Mutational analysis of an antibody Fv against a Francisella ABM domain-containing protein

The target is an ABM domain-containing protein from Francisella, or one domain of it: MSEKIIVFVRLDSKNGRNSELYELAKKLIEPINSELGCIHYELGCNKDGTVFEVITFTDENSHKVHMDSKHVQNFLAEIKDLDVEIEIEKFKACT

The starting Fv, with its heavy (HC) and light (LC) chains each numbered sequentially, is: VH: QVQLQESGPGLVQPSQSLSITCTVSGFSLSDYGVHWVRQSPGKGLEWLGVIWPFDIVRYNAAFISRLSISKDNSKSQVFFKMNSLQTNDTAIYFCVRLDRLRGYSSYWGQGTLVTVSA VL: DVLMTQTPLSLPVSLGDQASISCRSSQTLANEYGATDLEWYLQKPGQSPKLLIYKVSNLQSGVPDRFSGSGSGTDFTLKISRVEAADLGVYYCFQTSKIPYTFGGGTKLEIK

All structures and binding outcomes described here are computed predictions, and none comes from an assay.

1. The sequence containing LC I99W and LC Y101F is predicted to bind far more loosely than the starting design, which remains the working design. Both positions lie in CDR-L3, against the target's loop residue Lys14. LC Trp99 keeps the backbone hydrogen bond to Lys14 and the packing on Lys14 and Asp83, and LC Phe101 still rests on Lys14. With only minor shifts elsewhere, the contacts do not explain so large a loss.

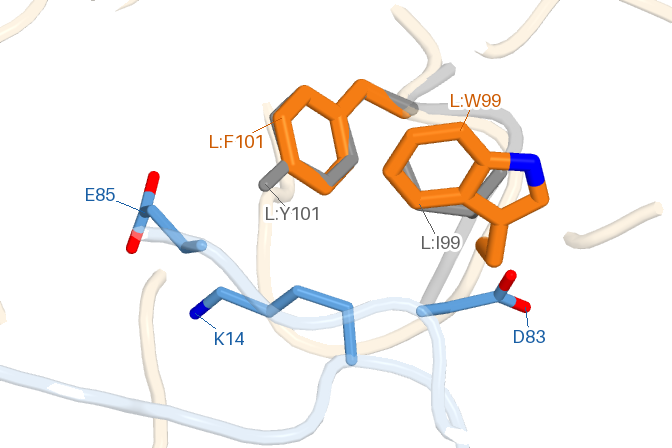
LC I99W and LC Y101F, with old side chains in gray, new ones in orange and target Lys14, Asp83 and Glu85 in blue. Here and below, any dashes link polar atoms that lie close in one sampled model; the discussion ignores those that don't recur across predictions.

2. Predicted affinity following LC N31D and LC E32D turns out lower, and the pair is dropped. In CDR-L1, LC Asn31 hydrogen-bonds to the backbone of target Asp48, while LC Glu32 lies against Gly16 and bonds to the backbone of Asn18 and Ser19. The two aspartates make none of these bonds. Plausibly the first lacks the amide donor and the second lacks reach, although their effects cannot be separated.

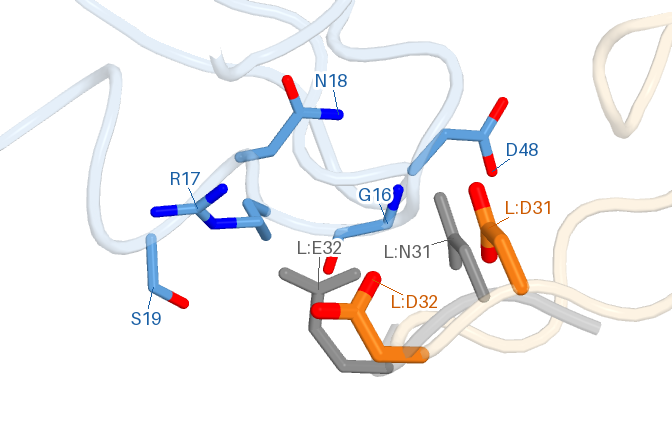
LC N31D and LC E32D beside target Gly16, Asn18, Ser19 and Asp48.

3. The binder bearing HC R58K and HC R100L is expected to stick far worse than the working design. HC Arg58, in CDR-H2, forms a salt bridge with target Asp83. HC Arg100, in CDR-H3, lies against the strand residues Arg10 and Glu87 and has a backbone hydrogen bond to the latter. The variant cannot be placed reliably on the target, so its contacts are unknown, and both arginines stay.

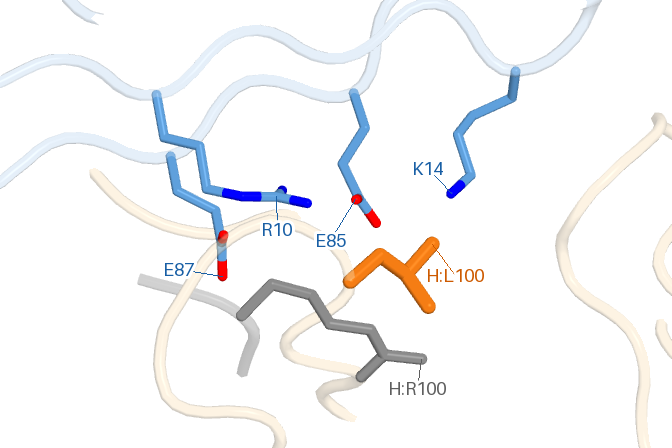
HC R100L laid onto the earlier design's pose, near target Arg10, Glu85 and Glu87.

4. For the variant with HC L101D and LC Y33R, the computed strength of binding shrinks, and the working design stands. HC Leu101, in CDR-H3, nestles among target Phe8, Arg10, Glu87, Ile88 and Glu89. Aspartate keeps the backbone hydrogen bond to Glu87 but gives up this packing and sets one negative charge beside another, a likely penalty. In CDR-L1, LC Arg33 retains the tyrosine's contacts with target Asp48 and Gly49 and adds a hydrogen bond to the backbone of Asn46.

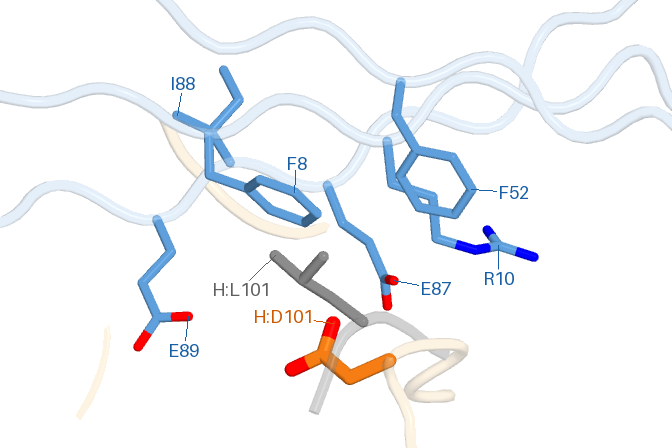
HC L101D among target Phe8, Arg10, Glu87, Ile88 and Glu89.

5. The sequence containing HC R100W is predicted to bind much more loosely and is discarded. As in design 3, no trustworthy pose emerges, but here the mutation at HC position 100 suffices alone. Arginine's flexible, positive side chain probably suits the acidic surroundings of target Glu87 in a way that a hydrophobic residue cannot.

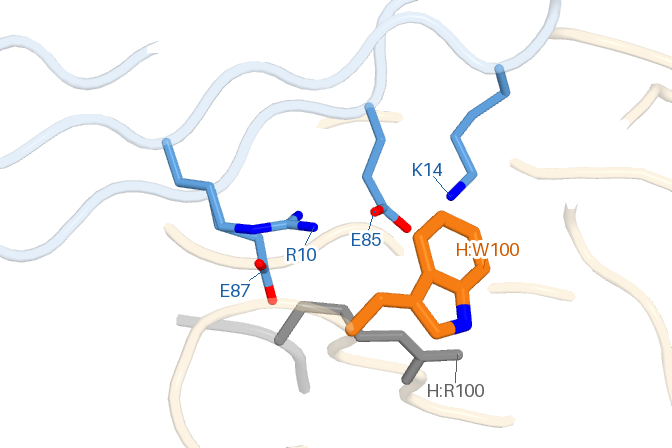
HC R100W laid onto the earlier design's pose, near target Arg10, Glu85 and Glu87.

6. Modelled affinity following LC N31Y turns out much lower, so the asparagine is retained. Its hydrogen bond to the backbone of target Asp48 disappears, and the tyrosine finds no stable contact. A new bond from HC Tyr32 to target Glu89 does not compensate. Together with design 2, this suggests that the site needs a compact, neutral hydrogen-bond donor.

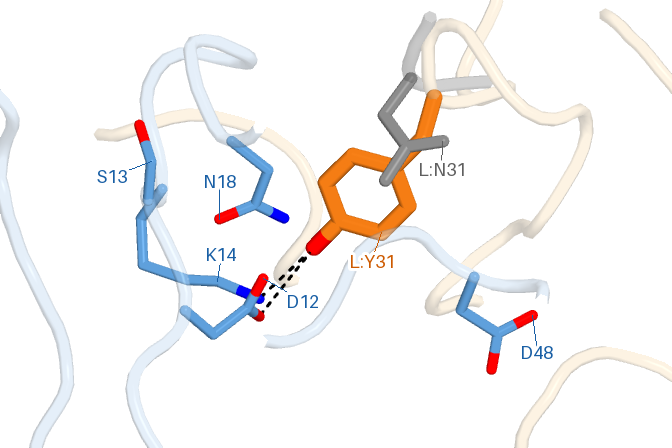
LC N31Y near target Asp12, Lys14, Asn18 and Asp48.

7. The binder bearing LC Y33R is predicted to stick better than its parent and becomes the working design. Arginine preserves the packing on target Asp48 and Gly49 and reaches the backbone of Asn46 with a new hydrogen bond. That bond, perhaps helped by a positive charge near an aspartate, is the likely source of the gain. The comparison also points to HC L101D as the harmful mutation in design 4.

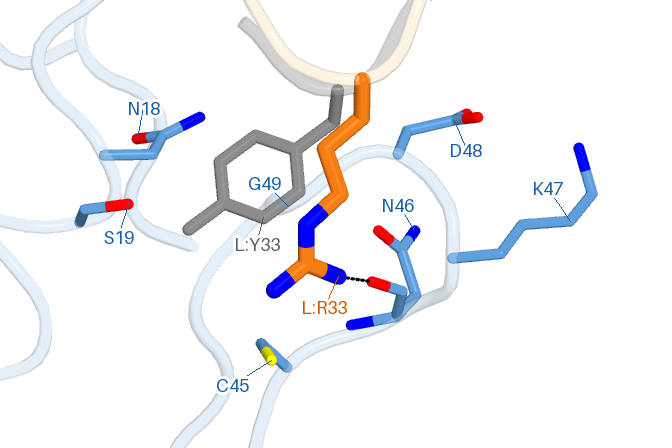
LC Y33R beside target Asn46, Asp48 and Gly49.

8. For the HC D99S variant, the predicted strength of binding persists at about the same level, and the mutation is not adopted. HC Asp99, in CDR-H3, sits close to the like charge of target Glu87. Serine removes this pairing and only grazes the glutamate, so the repulsion seems to cost little in this background.

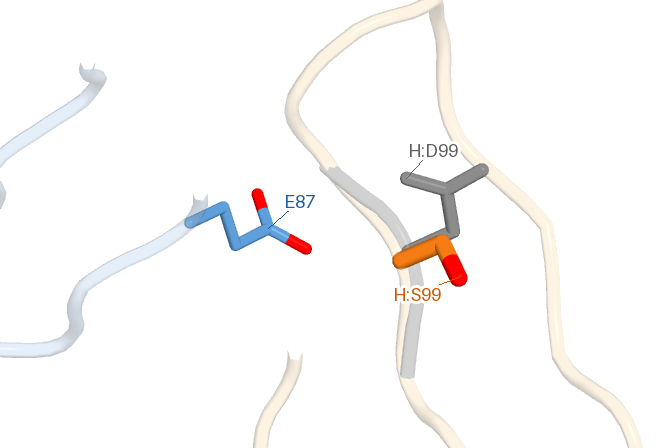
HC D99S beside target Glu87.

9. The sequence containing HC F54L and HC L98M is computed to bind more loosely and is set aside. HC Phe54, in CDR-H2, covers a hydrophobic patch formed by target Met67 and Leu76, both helical, and the strand residue Ile88. Leucine retains the helical contacts but loses Ile88, which HC Pro53 now touches. HC position 98, at the base of CDR-H3, hardly meets target Glu87 with either side chain. Neither mutation can be singled out as the cause.

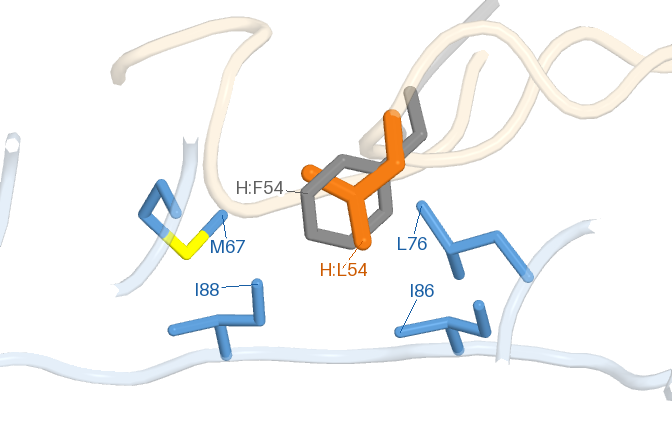
HC F54L against target Met67, Leu76, Ile86 and Ile88.

10. Predicted affinity following HC D99N and LC I99W turns out far lower, and neither is kept. HC Asn99 relieves the charge pairing with target Glu87, much as serine does. LC Trp99 holds its backbone bond to target Lys14 and its contact with Asp83 but no longer packs on the lysine. Tryptophan is common to this design and design 1, which suggests, without isolating it, that the indole is too bulky here.

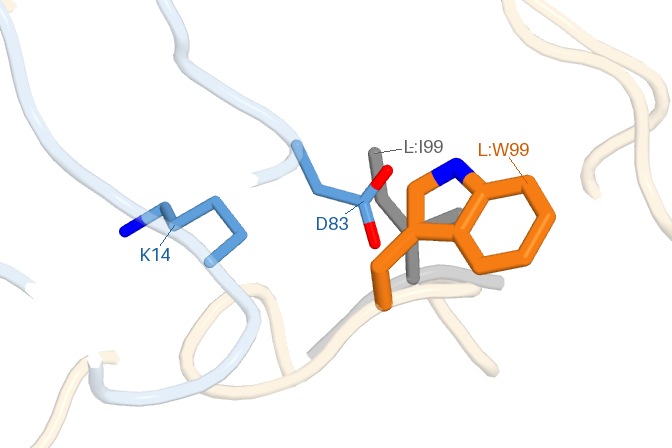
LC I99W beside target Lys14 and Asp83.

11. The binder bearing HC R58F and HC R102F is expected to stick far worse than the working design, which is unchanged. These CDR-H2 and CDR-H3 arginines form salt bridges with target Asp83 and Glu89, respectively. Phenylalanine can supply neither, and the modelled pose becomes too uncertain to interpret. Charge pairing along this acidic stretch probably matters, though the share of each bridge is unknown.

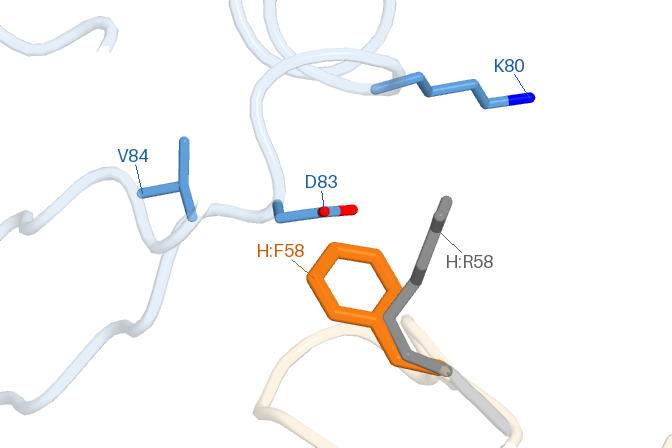
HC R58F laid onto the earlier design's pose, near target Lys80, Asp83 and Val84.

12. For the variant with HC D31N and LC S97G, the computed strength of binding is essentially unchanged, and the working design stays. In CDR-H1, HC Asn31 gives up the aspartate's salt bridge with target Lys90 but keeps the backbone hydrogen bond and packing with Ile88. LC position 97, in CDR-L3, only brushes target Lys14 before and after. Unless the two mutations offset each other, the salt bridge appears dispensable.

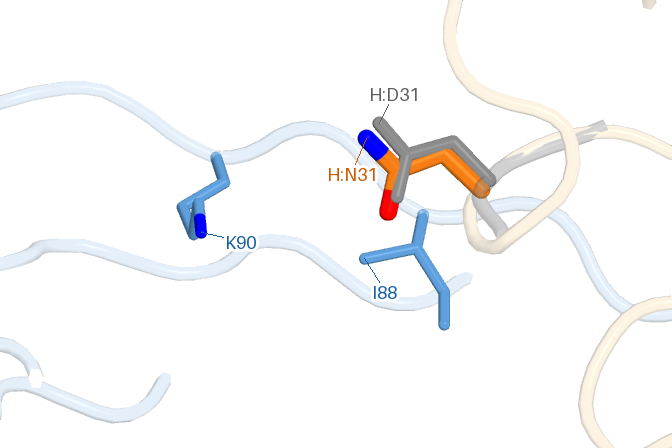
HC D31N beside target Ile88 and Lys90.

13. The sequence containing HC D31N and LC I99M is predicted to bind more tightly and becomes the working design. HC Asn31 behaves as in design 12, and LC Met99 reproduces the isoleucine's contacts with target Lys14 and Asp83. Elsewhere, HC Tyr32 bonds to target Glu89 and HC Leu101 reaches Phe52, while HC Trp52 loses Val84 and LC Glu32 loses a bond to Ser19. Flexible methionine may fit better along the lysine, but it is not tested alone and the contacts give no clear explanation.

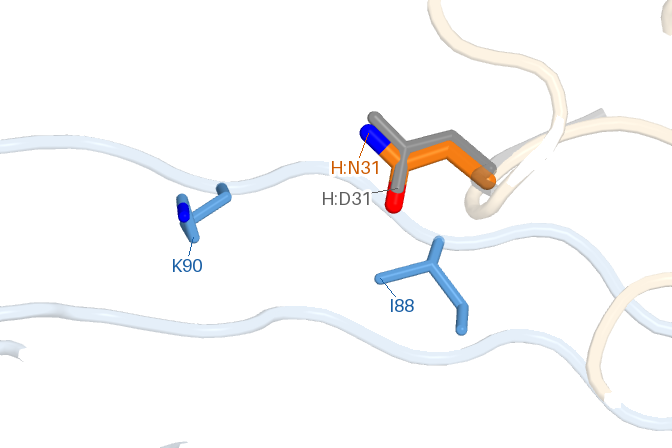
HC D31N with target Ile88 and Lys90.

14. Modelled affinity following HC F54V turns out about the same, and phenylalanine is retained. Valine still touches target Leu76 but falls short of Ile88. HC Leu101 also loses Ile88, whereas HC Trp52 regains target Val84 and LC Tyr101 packs on Glu85. The aromatic ring therefore seems inessential, and its lost contact with Ile88 is a doubtful explanation for design 9.

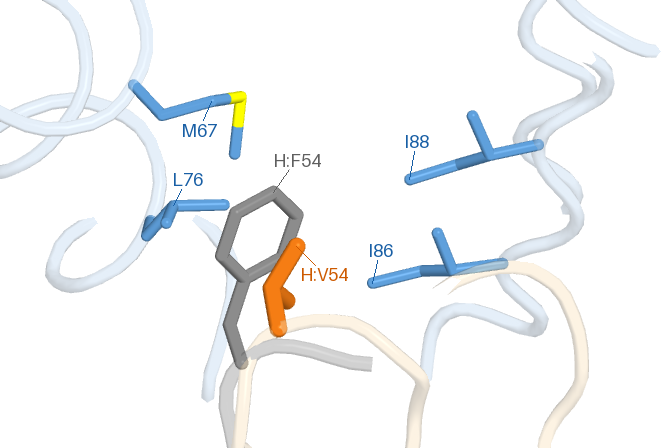
HC F54V against target Met67, Leu76, Ile86 and Ile88.

15. The binder bearing HC N31Y and LC Y101V is predicted to stick worse than the working design and is dropped. HC Tyr31 keeps the interactions with target Ile88 and adds packing and a hydrogen bond with Lys90. LC Val101, however, abandons the tyrosine's packing on target Lys14 and its hydrogen bond to Glu85, and LC Met99 loses its backbone bond to Lys14. The losses around the lysine plausibly outweigh the new contacts.

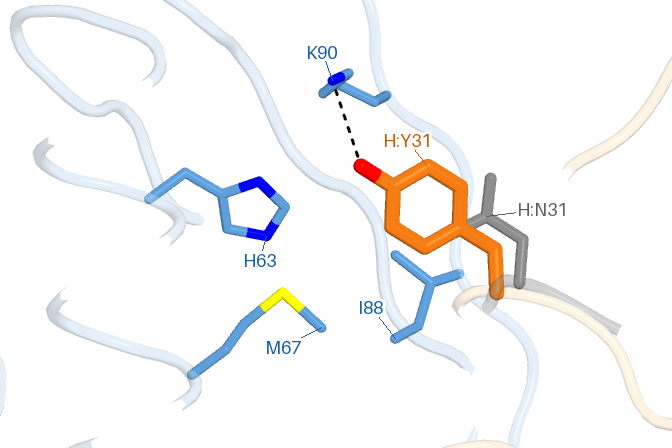
HC N31Y near target His63, Met67, Ile88 and Lys90.

16. For the variant with LC T96Y and LC S97D, the expected strength of binding shrinks sharply, so both are rejected. In CDR-L3, LC Tyr96 retains the threonine's backbone bond to target Lys14, packs on Lys14 and Glu85, and bonds to Glu85. LC Asp97 scarcely reaches target Lys14 and Asn15. Meanwhile LC Met99 loses both its bond and its packing with Lys14. The larger ring may displace the lysine from its existing partners, so that new contacts bring no net benefit.

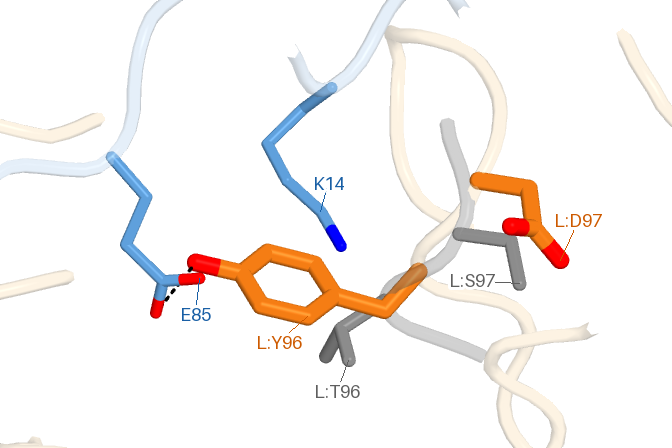
LC T96Y and LC S97D beside target Lys14 and Glu85.

17. The sequence containing HC D99S and LC S97T is predicted to bind more tightly and becomes the working design. HC Ser99 removes the like-charge pairing with target Glu87, and LC Thr97 remains at the fringe of Lys14. LC Glu32 gains packing on target Gly16 and a bond to the backbone of Asn18, while HC Leu101 loses Phe52. Because HC D99S alone is neutral in an earlier background, the gain may depend on the combination, perhaps through small adjustments of the loops.

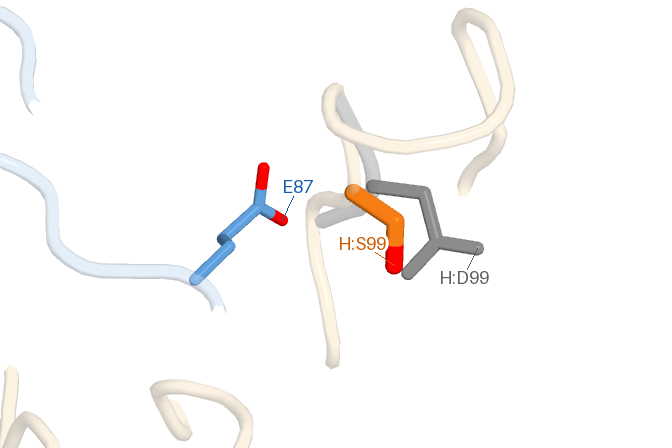
HC D99S with target Glu87.

18. Computed affinity following LC T96I and LC Y101F turns out far lower, and the working design is kept. LC Ile96 preserves the backbone bond to target Lys14. LC Phe101 still packs on that lysine but lacks the hydroxyl that bonds to Glu85, and several contacts shift in CDR-H2, CDR-H3 and CDR-L1. Both mutations remove a hydroxyl near charged target residues, which may be costly, although neither is isolated.

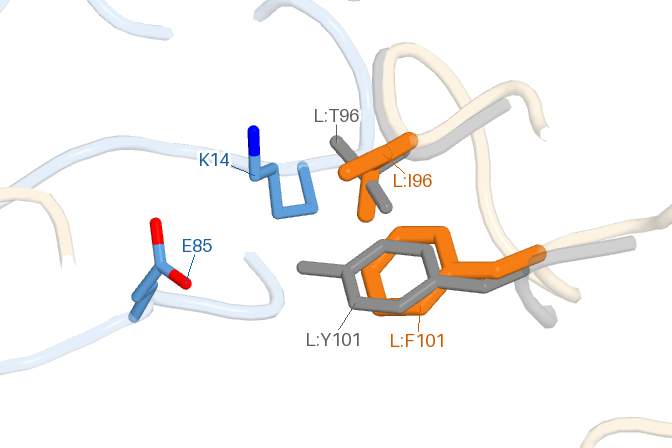
LC T96I and LC Y101F beside target Lys14 and Glu85.

The best overall is design 17, which carries HC D31N, HC D99S, LC Y33R, LC S97T and LC I99M. It has a confidently modelled interface and is predicted to bind far better than the starting design. Its sequence is: VH: QVQLQESGPGLVQPSQSLSITCTVSGFSLSNYGVHWVRQSPGKGLEWLGVIWPFDIVRYNAAFISRLSISKDNSKSQVFFKMNSLQTNDTAIYFCVRLSRLRGYSSYWGQGTLVTVSA VL: DVLMTQTPLSLPVSLGDQASISCRSSQTLANERGATDLEWYLQKPGQSPKLLIYKVSNLQSGVPDRFSGSGSGTDFTLKISRVEAADLGVYYCFQTTKMPYTFGGGTKLEIK

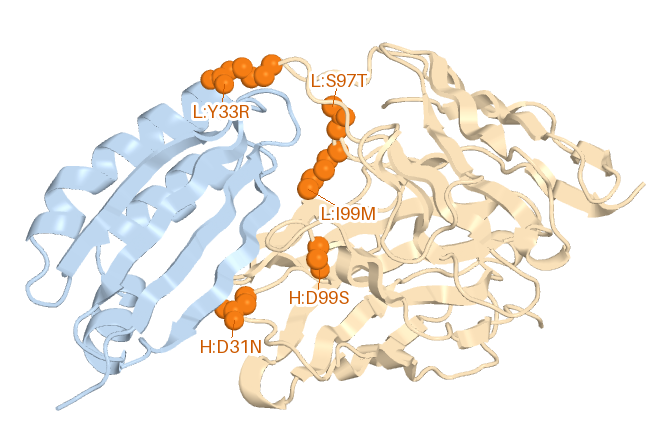
The final complex, with the target in pale blue, the binder in pale orange and side chains that differ from the start as orange spheres.

Along the target's acidic stretch from Asp83 to Glu89, the predictions favor arginine at HC positions 58, 100 and 102, with the clearest evidence at 100. They also favor a hydrophobic residue at HC position 101, where leucine packs among target Phe8, Arg10 and residues 87 to 89. HC position 31 contributes a backbone bond to target Ile88 and appears not to need a charge. HC position 54 meets the hydrophobic patch around target Leu76, where valine serves about as well as phenylalanine.

On the light chain, the predictions favor side chains that hydrogen-bond to the target's backbone: LC Asn31 to Asp48, LC Glu32 to Asn18 and LC Arg33 to Asn46. Around target Lys14, the preferred arrangement is LC Thr96, a nonaromatic hydrophobic residue such as methionine at LC position 99, and LC Tyr101 with its hydroxyl bonded to Glu85, though this evidence comes from paired mutations.

The changes to avoid, on these predictions, are replacing the interface arginines with hydrophobic residues, putting an acid at HC position 101, shortening LC Glu32 while making LC position 31 acidic, removing the LC Tyr101 hydroxyl, and introducing bulky aromatic rings at LC positions 31, 96 or 99.